The target was a UspA domain-containing protein from Archaea, and the sequence used may represent one domain of it. Its binding site was largely helical, with adjoining loops and a little strand, and mixed hydrophobic side chains with polar and charged ones.

Target sequence: MIKKKISKILVPLDGSQNSIRGLEMAITLARNCNAIITGIYSINTPPHSEFRGVGSVRESFNKQVKEFMEESKTLAAKNGIMFKEKITNGEIGYNR

Starting antibody Fv: VH: EVQLVESGGGLVKPGGSLKLSCAASGFTFSSYWMSWVRQTPEKRLEWVATIKIMFDKTYYPDSVKGRFTISRDNAKNSLYLQMSSLRSEDTAMYYCARIEALGIHELLIDYWGQGTSVTVSS VL: EIVLTQSPALMAASPGEKVTITCSVSLSDSLLDMFWYQQKSETSPKPWIYGTSNLVSGVPVRFSGSGSGTSYSLTISSMEAEDAATYYCQQSLGKRLTFGGGTKLEIK

Folding the sequences together gives this model.
Amino acid sequence: MIKKKISKILVPLDGSQNSIRGLEMAITLARNCNAIITGIYSINTPPHSEFRGVGSVRESFNKQVKEFMEESKTLAAKNGIMFKEKITNGEIGYNR
Amino acid sequence: EVQLVESGGGLVKPGGSLKLSCAASGFTFSSYWMSWVRQTPEKRLEWVATIKIMFDKTYYPDSVKGRFTISRDNAKNSLYLQMSSLRSEDTAMYYCARIEALGIHELLIDYWGQGTSVTVSS
Amino acid sequence: EIVLTQSPALMAASPGEKVTITCSVSLSDSLLDMFWYQQKSETSPKPWIYGTSNLVSGVPVRFSGSGSGTSYSLTISSMEAEDAATYYCQQSLGKRLTFGGGTKLEIK
């Protein structure tokens, strides 16, 4: 029987250890399917929510999201899986 | 059950060195971030060091950076803190701490050990 | 460095009184979450509240947490003798943990 191939796996990531466990499960599936992983992190910050004198806090947050996503990419690469990161603002699913 | 047992504390002169150990049991040690947190005689809590699970990356406050080194041995379920160039302000109860990373800015200490006492005095 | 300032440093409450402990933040950001720990004499701290408002399993429902921006609080709706302890707030922005100075709560 010919089955439809899975070529992409979308993994929601939120900086938690649970989301890393979800990524590890996805890596196992990706190896069995020869699929790639797209890791998606949605920043749930309202577009106009800025604090004067606190721009460095937002920059620190963005830097740490990038670090987390780079670590996630490295974990996939250690298992031979291509990982594409996507960091979006606003509602999940709206920014495909 | 989760247990964290610190050892290696004691009396040391300024400028000296000391290595603390923490024996962990009751959980998959390699799956958790670990930290050291100290409590001063004035009862202030001060974070000292963190070691992550991915790539064993480490983090320190400026007050101890370059003097203290956190490390782990996952095969022995053990966490370590190598302290050098000790100062009187390093006098504290040192706690082994298990970290649950709930998100980017959400680091919870969900278990604390009983502590090991370090006194730095001339 | 983010400085957390707790107030009051020391307080006492009678059984049944409402207790509010505050934690003020030197920088504010909607991305900051507050964590609270309870420590009784001669024991290690215990996790009490996480993510600003979530009770750790086993914490009595008379406890609550709230806040945003520069001001966070731990509230006991009705003081009980077993609630006498020192409470610490904590934040973890940038993987750098800082703690408040503590509030020692005594029973009258």

All structures and binding effects described here were computed, not measured. Binder residues are marked HC (heavy chain) or LC (light chain) and numbered sequentially along each chain; unmarked residues belong to the target. Each trial modified the incumbent, the best design so far, and only improvements were carried forward.

## Trial 1: HC 103 and 104

HC G103Y + I104F was predicted to be very harmful. In CDR-H3, HC Gly103 had grazed the Asp14 to Ser16 loop, while HC Ile104 lay against Gly15, Tyr41, Phe61, Gln64, Val65 and Phe68. The variant could not be placed reliably, perhaps because the added rings lacked room.

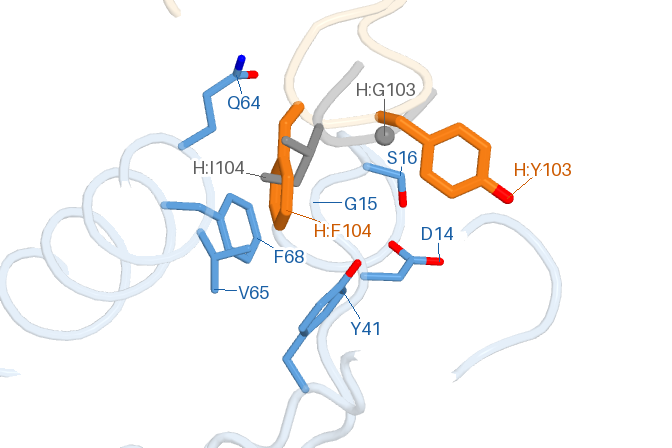
HC G103Y + I104F near Gly15, Tyr41 and Phe68, with old side chains gray, new ones orange and target residues blue. Throughout, dashed lines are the polar contacts of just the one model drawn; only those that persist from model to model count as bonds in the text.

## Trial 2: HC 104

HC I104M was expected to give a weaker binder. No dependable pose emerged, suggesting that the largely aromatic patch around Tyr41 suited branched isoleucine better than longer, more flexible methionine.

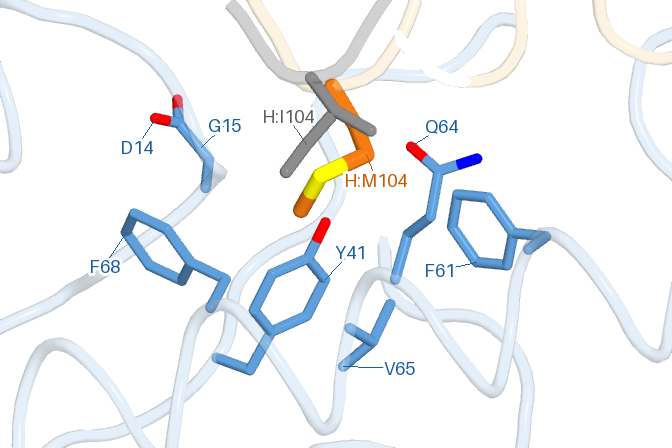
HC I104M beside Tyr41, Phe61 and Phe68.

## Trial 3: HC 59 and 101

A much weaker binder was expected from HC Y59S + A101Y. HC Tyr59 had hydrogen-bonded to Glu67, and HC Ala101 had rested on Gln17, their backbones hydrogen-bonded. Serine may have been too short or tyrosine too bulky, but the new geometry was uncertain.

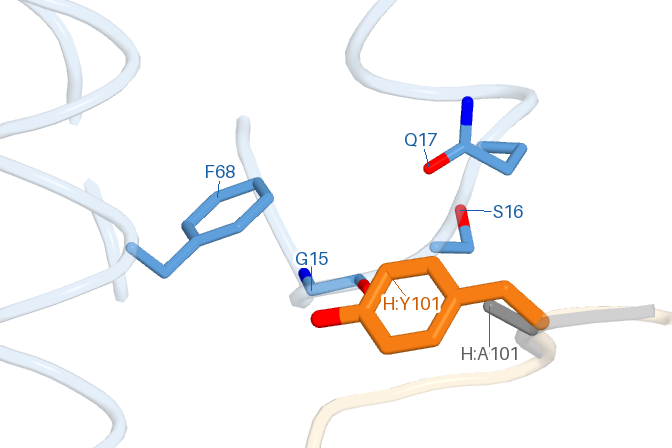
HC A101Y laid onto the earlier pose, near Ser16, Gln17 and Phe68.

## Trial 4: HC 55, 103 and 105

HC F55Q + G103T + H105I was predicted to do considerable harm. HC Phe55 had covered Glu71, Thr74 and Lys78, HC Gly103 had bordered Gly15, and HC His105 had met Phe61. Without a credible model of the complex, no single substitution could be blamed.

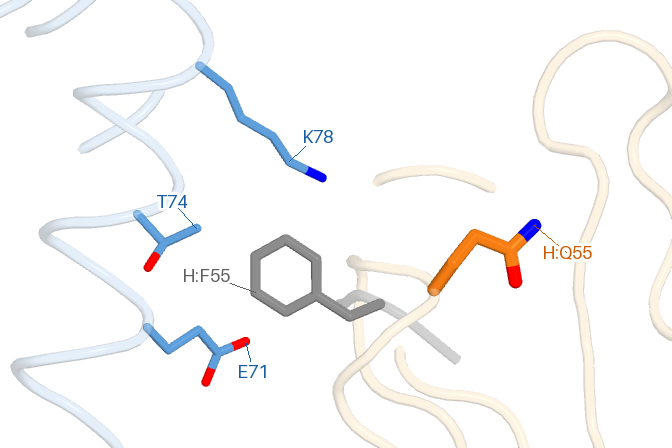
HC F55Q with Glu71, Thr74 and Lys78.

## Trial 5: HC 100 and LC 29

The pair HC E100G + LC D29S was predicted to be severely harmful. HC Glu100 had only brushed Gln17, and LC Asp29 had leaned on Val57. These modest contacts did not explain why the variant found no convincing orientation.

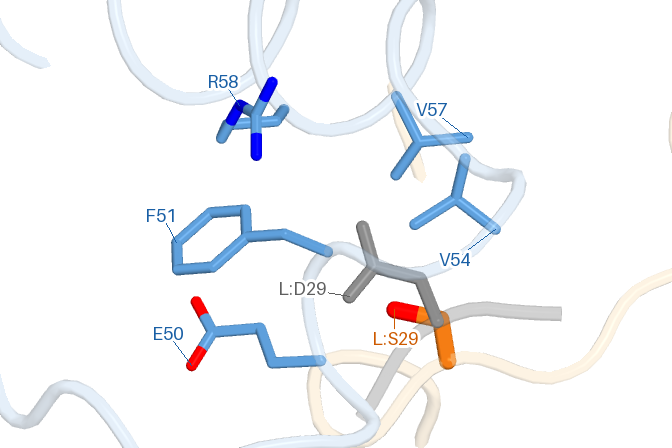
LC D29S near Phe51, Val57 and Arg58.

## Trial 6: HC 55 and 102

With HC F55A + L102P, the expected binding was far weaker. Alanine removed the ring lying along Glu71, Thr74 and Lys78, and proline may have distorted CDR-H3 where leucine had skimmed Ser16. The binding arrangement remained unresolved.

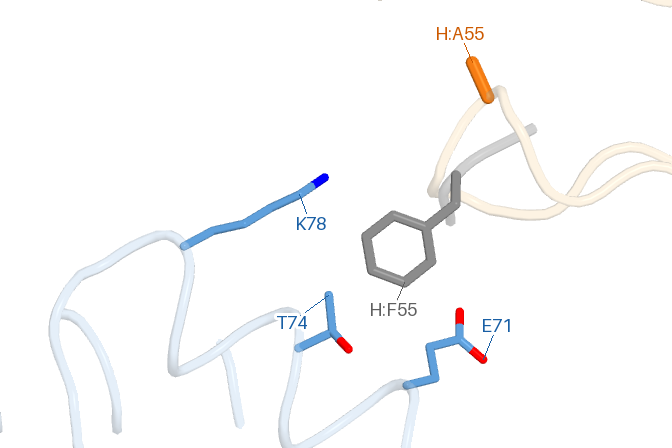
HC F55A facing Glu71, Thr74 and Lys78.

## Trial 7: HC 33 and LC 29

HC W33F + LC D29T was predicted to be helpful, and the variant became the incumbent. Tryptophan had hardly reached Gln17, whereas HC Phe33 packed against Gln17 and Ile20 and hydrogen-bonded to Gln17 through its backbone. HC Ile53 also met Ile20. LC Thr29 loosened contact with Val57 as LC Leu31 took it up, and LC Lys95 lost its salt bridge to Glu67. The smaller ring plausibly seated better, although its effect was not isolated.

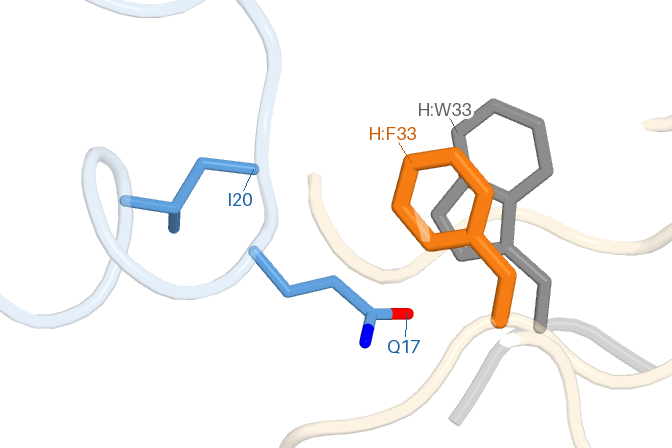
HC W33F beside Gln17 and Ile20.

## Trial 8: HC 55, 101 and 104

A weaker binder was expected from HC F55V + A101S + I104V. HC Ser101 added hydrogen bonds to Gly15 and Gln17, but HC Val55 lost the ring's hold on the helix. HC Val104 gave up Gly15, Phe68 and a backbone bond to Asp14. The polar gains apparently could not offset the losses.

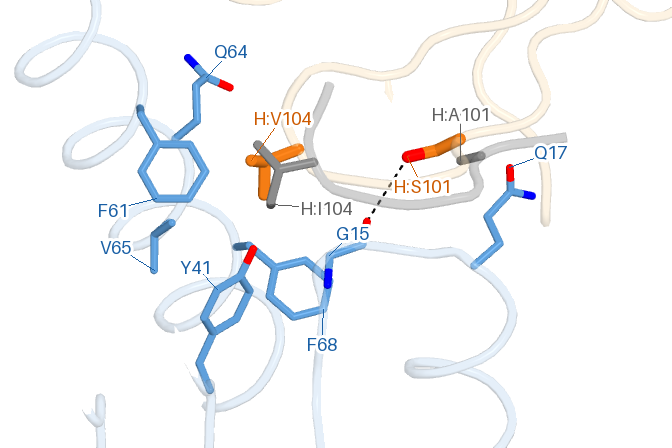
HC A101S + I104V with Gly15, Gln17, Tyr41 and Phe61.

## Trial 9: LC 96

LC R96A was predicted to be helpful and was retained. Neither side chain made lasting contact with the target, but neighboring LC Lys95 gained packing against Gln64. Any benefit was presumably indirect, perhaps from letting CDR-L3 settle differently.

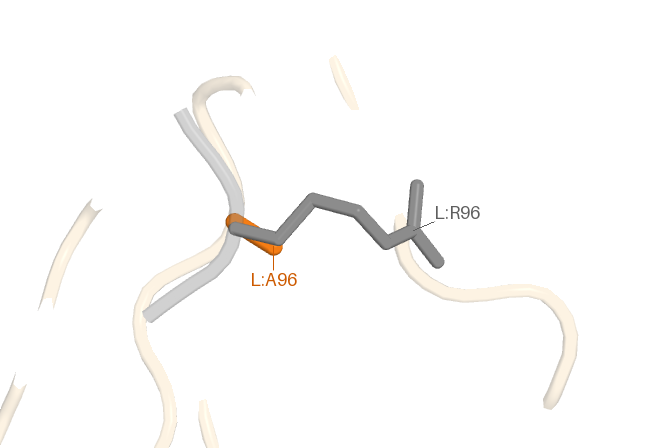
LC R96A, with no target residue close enough to draw.

## Trial 10: HC 54, 55 and 101

HC M54L + F55V + A101L was expected to yield a much weaker binder. HC Met54 had spanned Ile20, Phe68, Glu71 and Leu75; leucine reached only Glu71 and Thr74, and HC Val55 again disengaged. HC Leu101 kept the backbone bond to Gln17, but HC Phe33 lost Gln17 and Ile20. Reduced hydrophobic coverage was a likely cause.

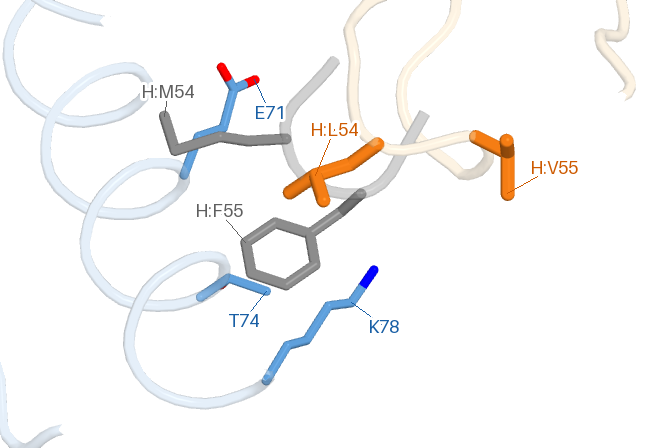
HC M54L + F55V near Glu71, Thr74 and Lys78, with the old binder laid onto the new pose.

## Trial 11: HC 105 and LC 95

HC H105L + LC K95N was expected to make a stronger binder and replaced the incumbent. Leucine preserved histidine's contact with Phe61, offering that ring a wholly nonpolar partner. Asparagine stayed against Gln64 and exchanged lysine's salt bridge to Glu67, present again in the preceding model, for a hydrogen bond. Nearby, LC Leu93 gained Ser60 and the LC Gly94 backbone bonded to Gln64. Either substitution could have been responsible.

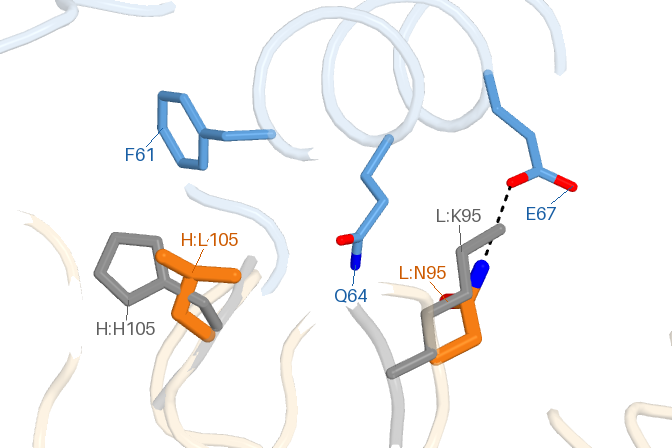
HC H105L + LC K95N with Phe61, Gln64 and Glu67.

## Trial 12: HC 53, 54 and 57

HC I53W + M54T + K57R was predicted to be highly harmful. Tryptophan kept Ile20 and added Leu75, while arginine extended lysine's salt bridges with Glu67 and Glu71 to Glu70. However, threonine abandoned methionine's contacts, and HC Phe33 lost its packing. Extra charge pairing seemed a poor replacement for buried hydrophobic surface.

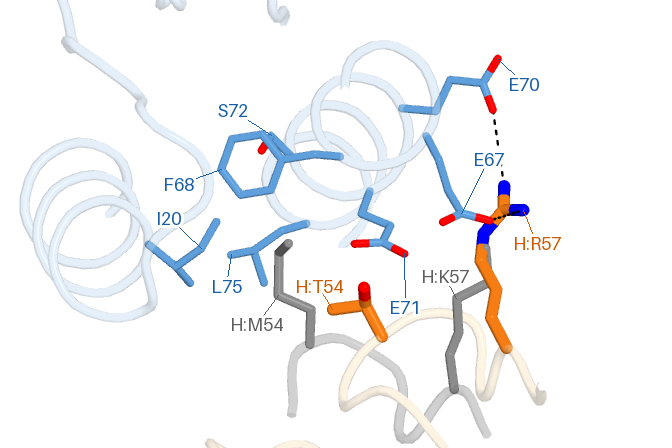
HC M54T + K57R near Ile20, Glu67, Glu70 and Glu71.

## Trial 13: HC 101

On its own, HC A101S was predicted to be harmful. Serine retained alanine's contacts with Gln17 and added a hydrogen bond to the Gly15 backbone, so contacts alone did not explain the result. Stripping water from the hydroxyl may have cost more than the bond returned.

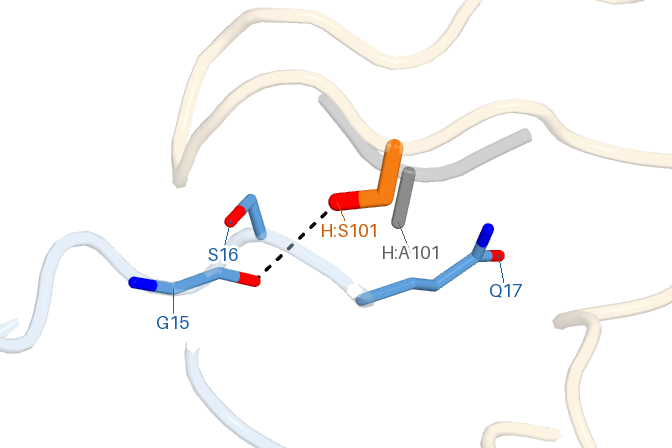
HC A101S beside Gly15, Ser16 and Gln17.

## Trial 14: HC 57 and 105

The variant HC K57T + L105S was expected to bind more weakly. Salt bridges to Glu67 and Glu71 gave way to a threonine hydrogen bond with Glu71, and serine bonded to Gln64 instead of covering Phe61. Both short polar residues seemed less well matched to their surroundings.

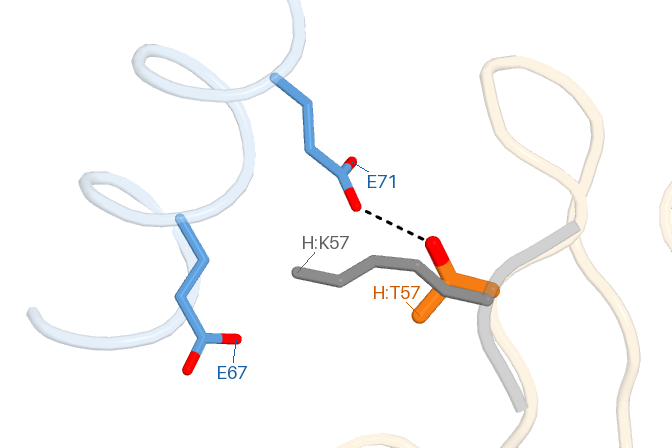
HC K57T with Glu67 and Glu71.

## Trial 15: HC 32, 53 and 59

Harm was predicted for HC Y32R + I53K + Y59F. Arginine drew closer to Gln17, and lysine paired with Glu24 while keeping Ile20. Yet phenylalanine lacked the hydroxyl that had bonded to Glu67, and HC Lys57 lost its bridge to that carboxylate. Releasing Glu67 may have outweighed the gains.

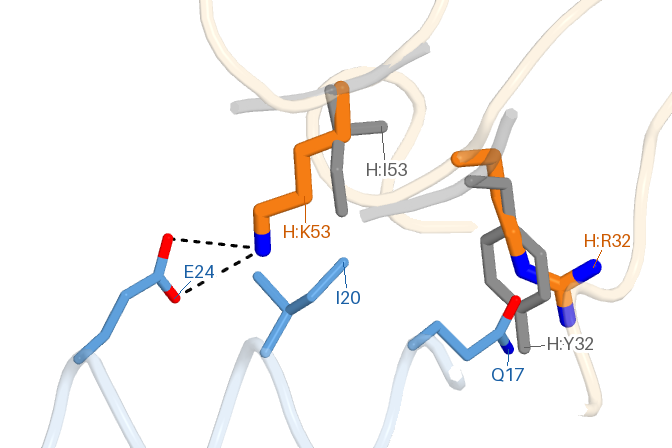
HC Y32R + I53K near Gln17, Ile20 and Glu24.

## Trial 16: HC 31 and 104, LC 29

A stronger binder was expected from HC S31G + HC I104V + LC T29D, which became the incumbent. The restored LC Asp29 kept Val57 and formed a salt bridge with Arg58, while HC Gly31, like serine, stayed peripheral. HC Val104 shed Asp14, Gly15, Val65 and Phe68 but held Tyr41, Phe61 and Gln64, adding a backbone bond to Gln64. LC Leu32 reached Val57, and the LC Gly94 backbone bonded to Ser60. These light-chain gains may have paid for the smaller valine.

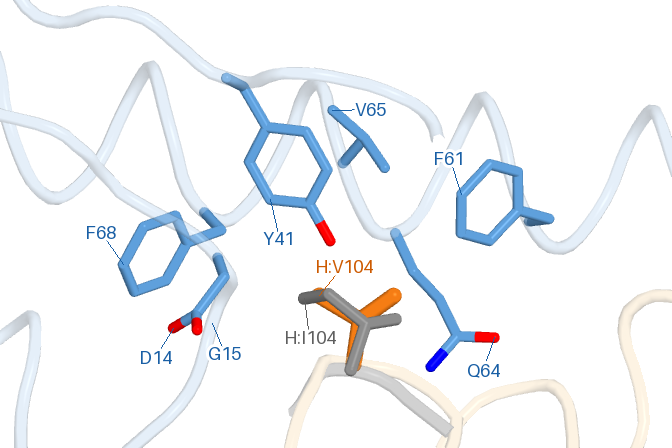
HC I104V among Tyr41, Phe61, Gln64 and Phe68.

## Trial 17: HC 100, LC 28 and 30

HC E100T + LC S28F + LC S30F was predicted to be harmful. HC Thr100 and LC Phe28 made only glancing contacts, like their predecessors, and LC Phe30 traded serine's packing against Pro46 for a brush with His48. The rings apparently offered little, and the Arg58 salt bridge disappeared.

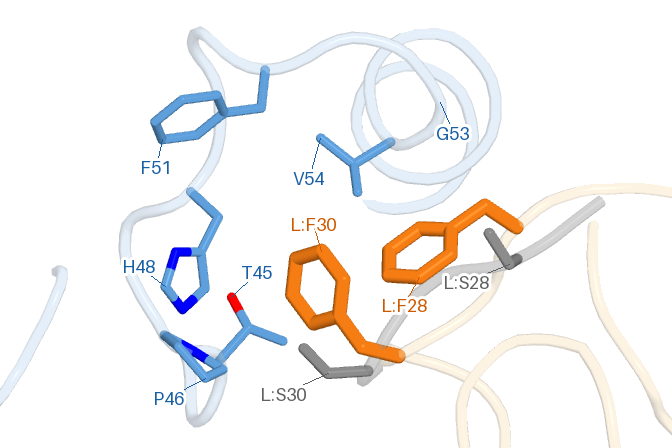
LC S28F + S30F near Pro46, His48, Phe51 and Val54.

## Trial 18: HC 103, LC 29 and 31

HC G103A + LC D29N + LC L31A was expected to produce a weaker binder. Neutral LC Asn29 lost Val57 and Arg58, LC Ala31 met Phe51 and Arg52 instead of Arg58 and Phe61, and HC Ala103 touched His48 rather than the Gly15 loop. The pattern suggested a shifted, less complementary fit.

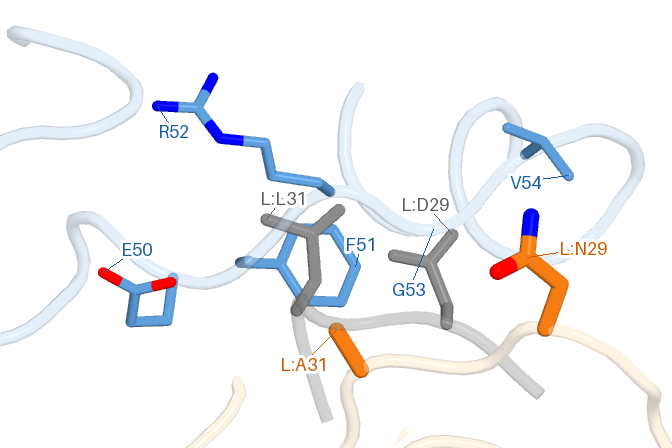
LC D29N + L31A near Phe51, Arg52 and Val54, with the old binder laid onto the new pose.

## The resulting design

The best design came from trial 16 and was expected to be a far stronger binder than the start. It carried HC S31G + W33F + I104V + H105L and LC K95N + R96A.

Final sequences: VH: EVQLVESGGGLVKPGGSLKLSCAASGFTFSGYFMSWVRQTPEKRLEWVATIKIMFDKTYYPDSVKGRFTISRDNAKNSLYLQMSSLRSEDTAMYYCARIEALGVLELLIDYWGQGTSVTVSS VL: EIVLTQSPALMAASPGEKVTITCSVSLSDSLLDMFWYQQKSETSPKPWIYGTSNLVSGVPVRFSGSGSGTSYSLTISSMEAEDAATYYCQQSLGNALTFGGGTKLEIK

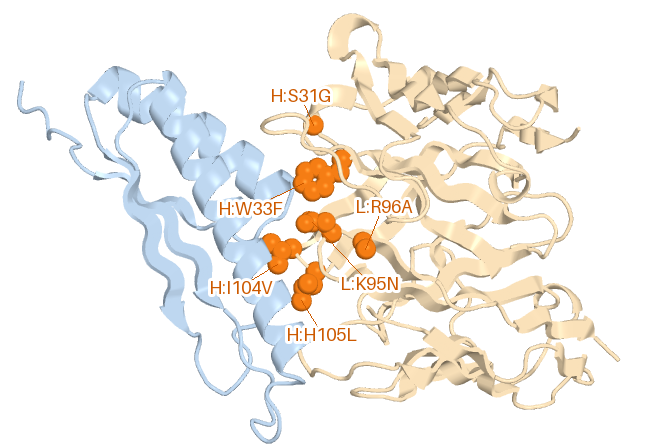
The final complex, with the target pale blue, the binder pale orange and side chains differing from the start as orange spheres.

The predictions favored hydrophobic coverage of the target's helices: HC Phe33 and HC Ile53 against Ile20, flexible HC Met54 reaching Phe68 and Leu75, and aromatic HC Phe55 along Thr74 and Lys78. Around Tyr41 and Phe61, they favored compact, branched valine or isoleucine at HC 104, with leucines at HC 105 and LC 31. The preferred polar partners were positive HC Lys57 for Glu67 and Glu71, the hydrogen-bond donors HC Tyr59 and LC Asn95 for Glu67, and negative LC Asp29 for Arg58. Small residues suited HC 101, HC 103 and LC 96.

Single substitutions argued against methionine at HC 104, serine at HC 101 and keeping arginine at LC 96. Combined substitutions argued, less specifically, against shortening HC 54 or 55, enlarging HC Gly103 and adding rings to CDR-L1. New hydrogen bonds or salt bridges did not by themselves ensure stronger predicted binding, particularly when hydrophobic packing was lost.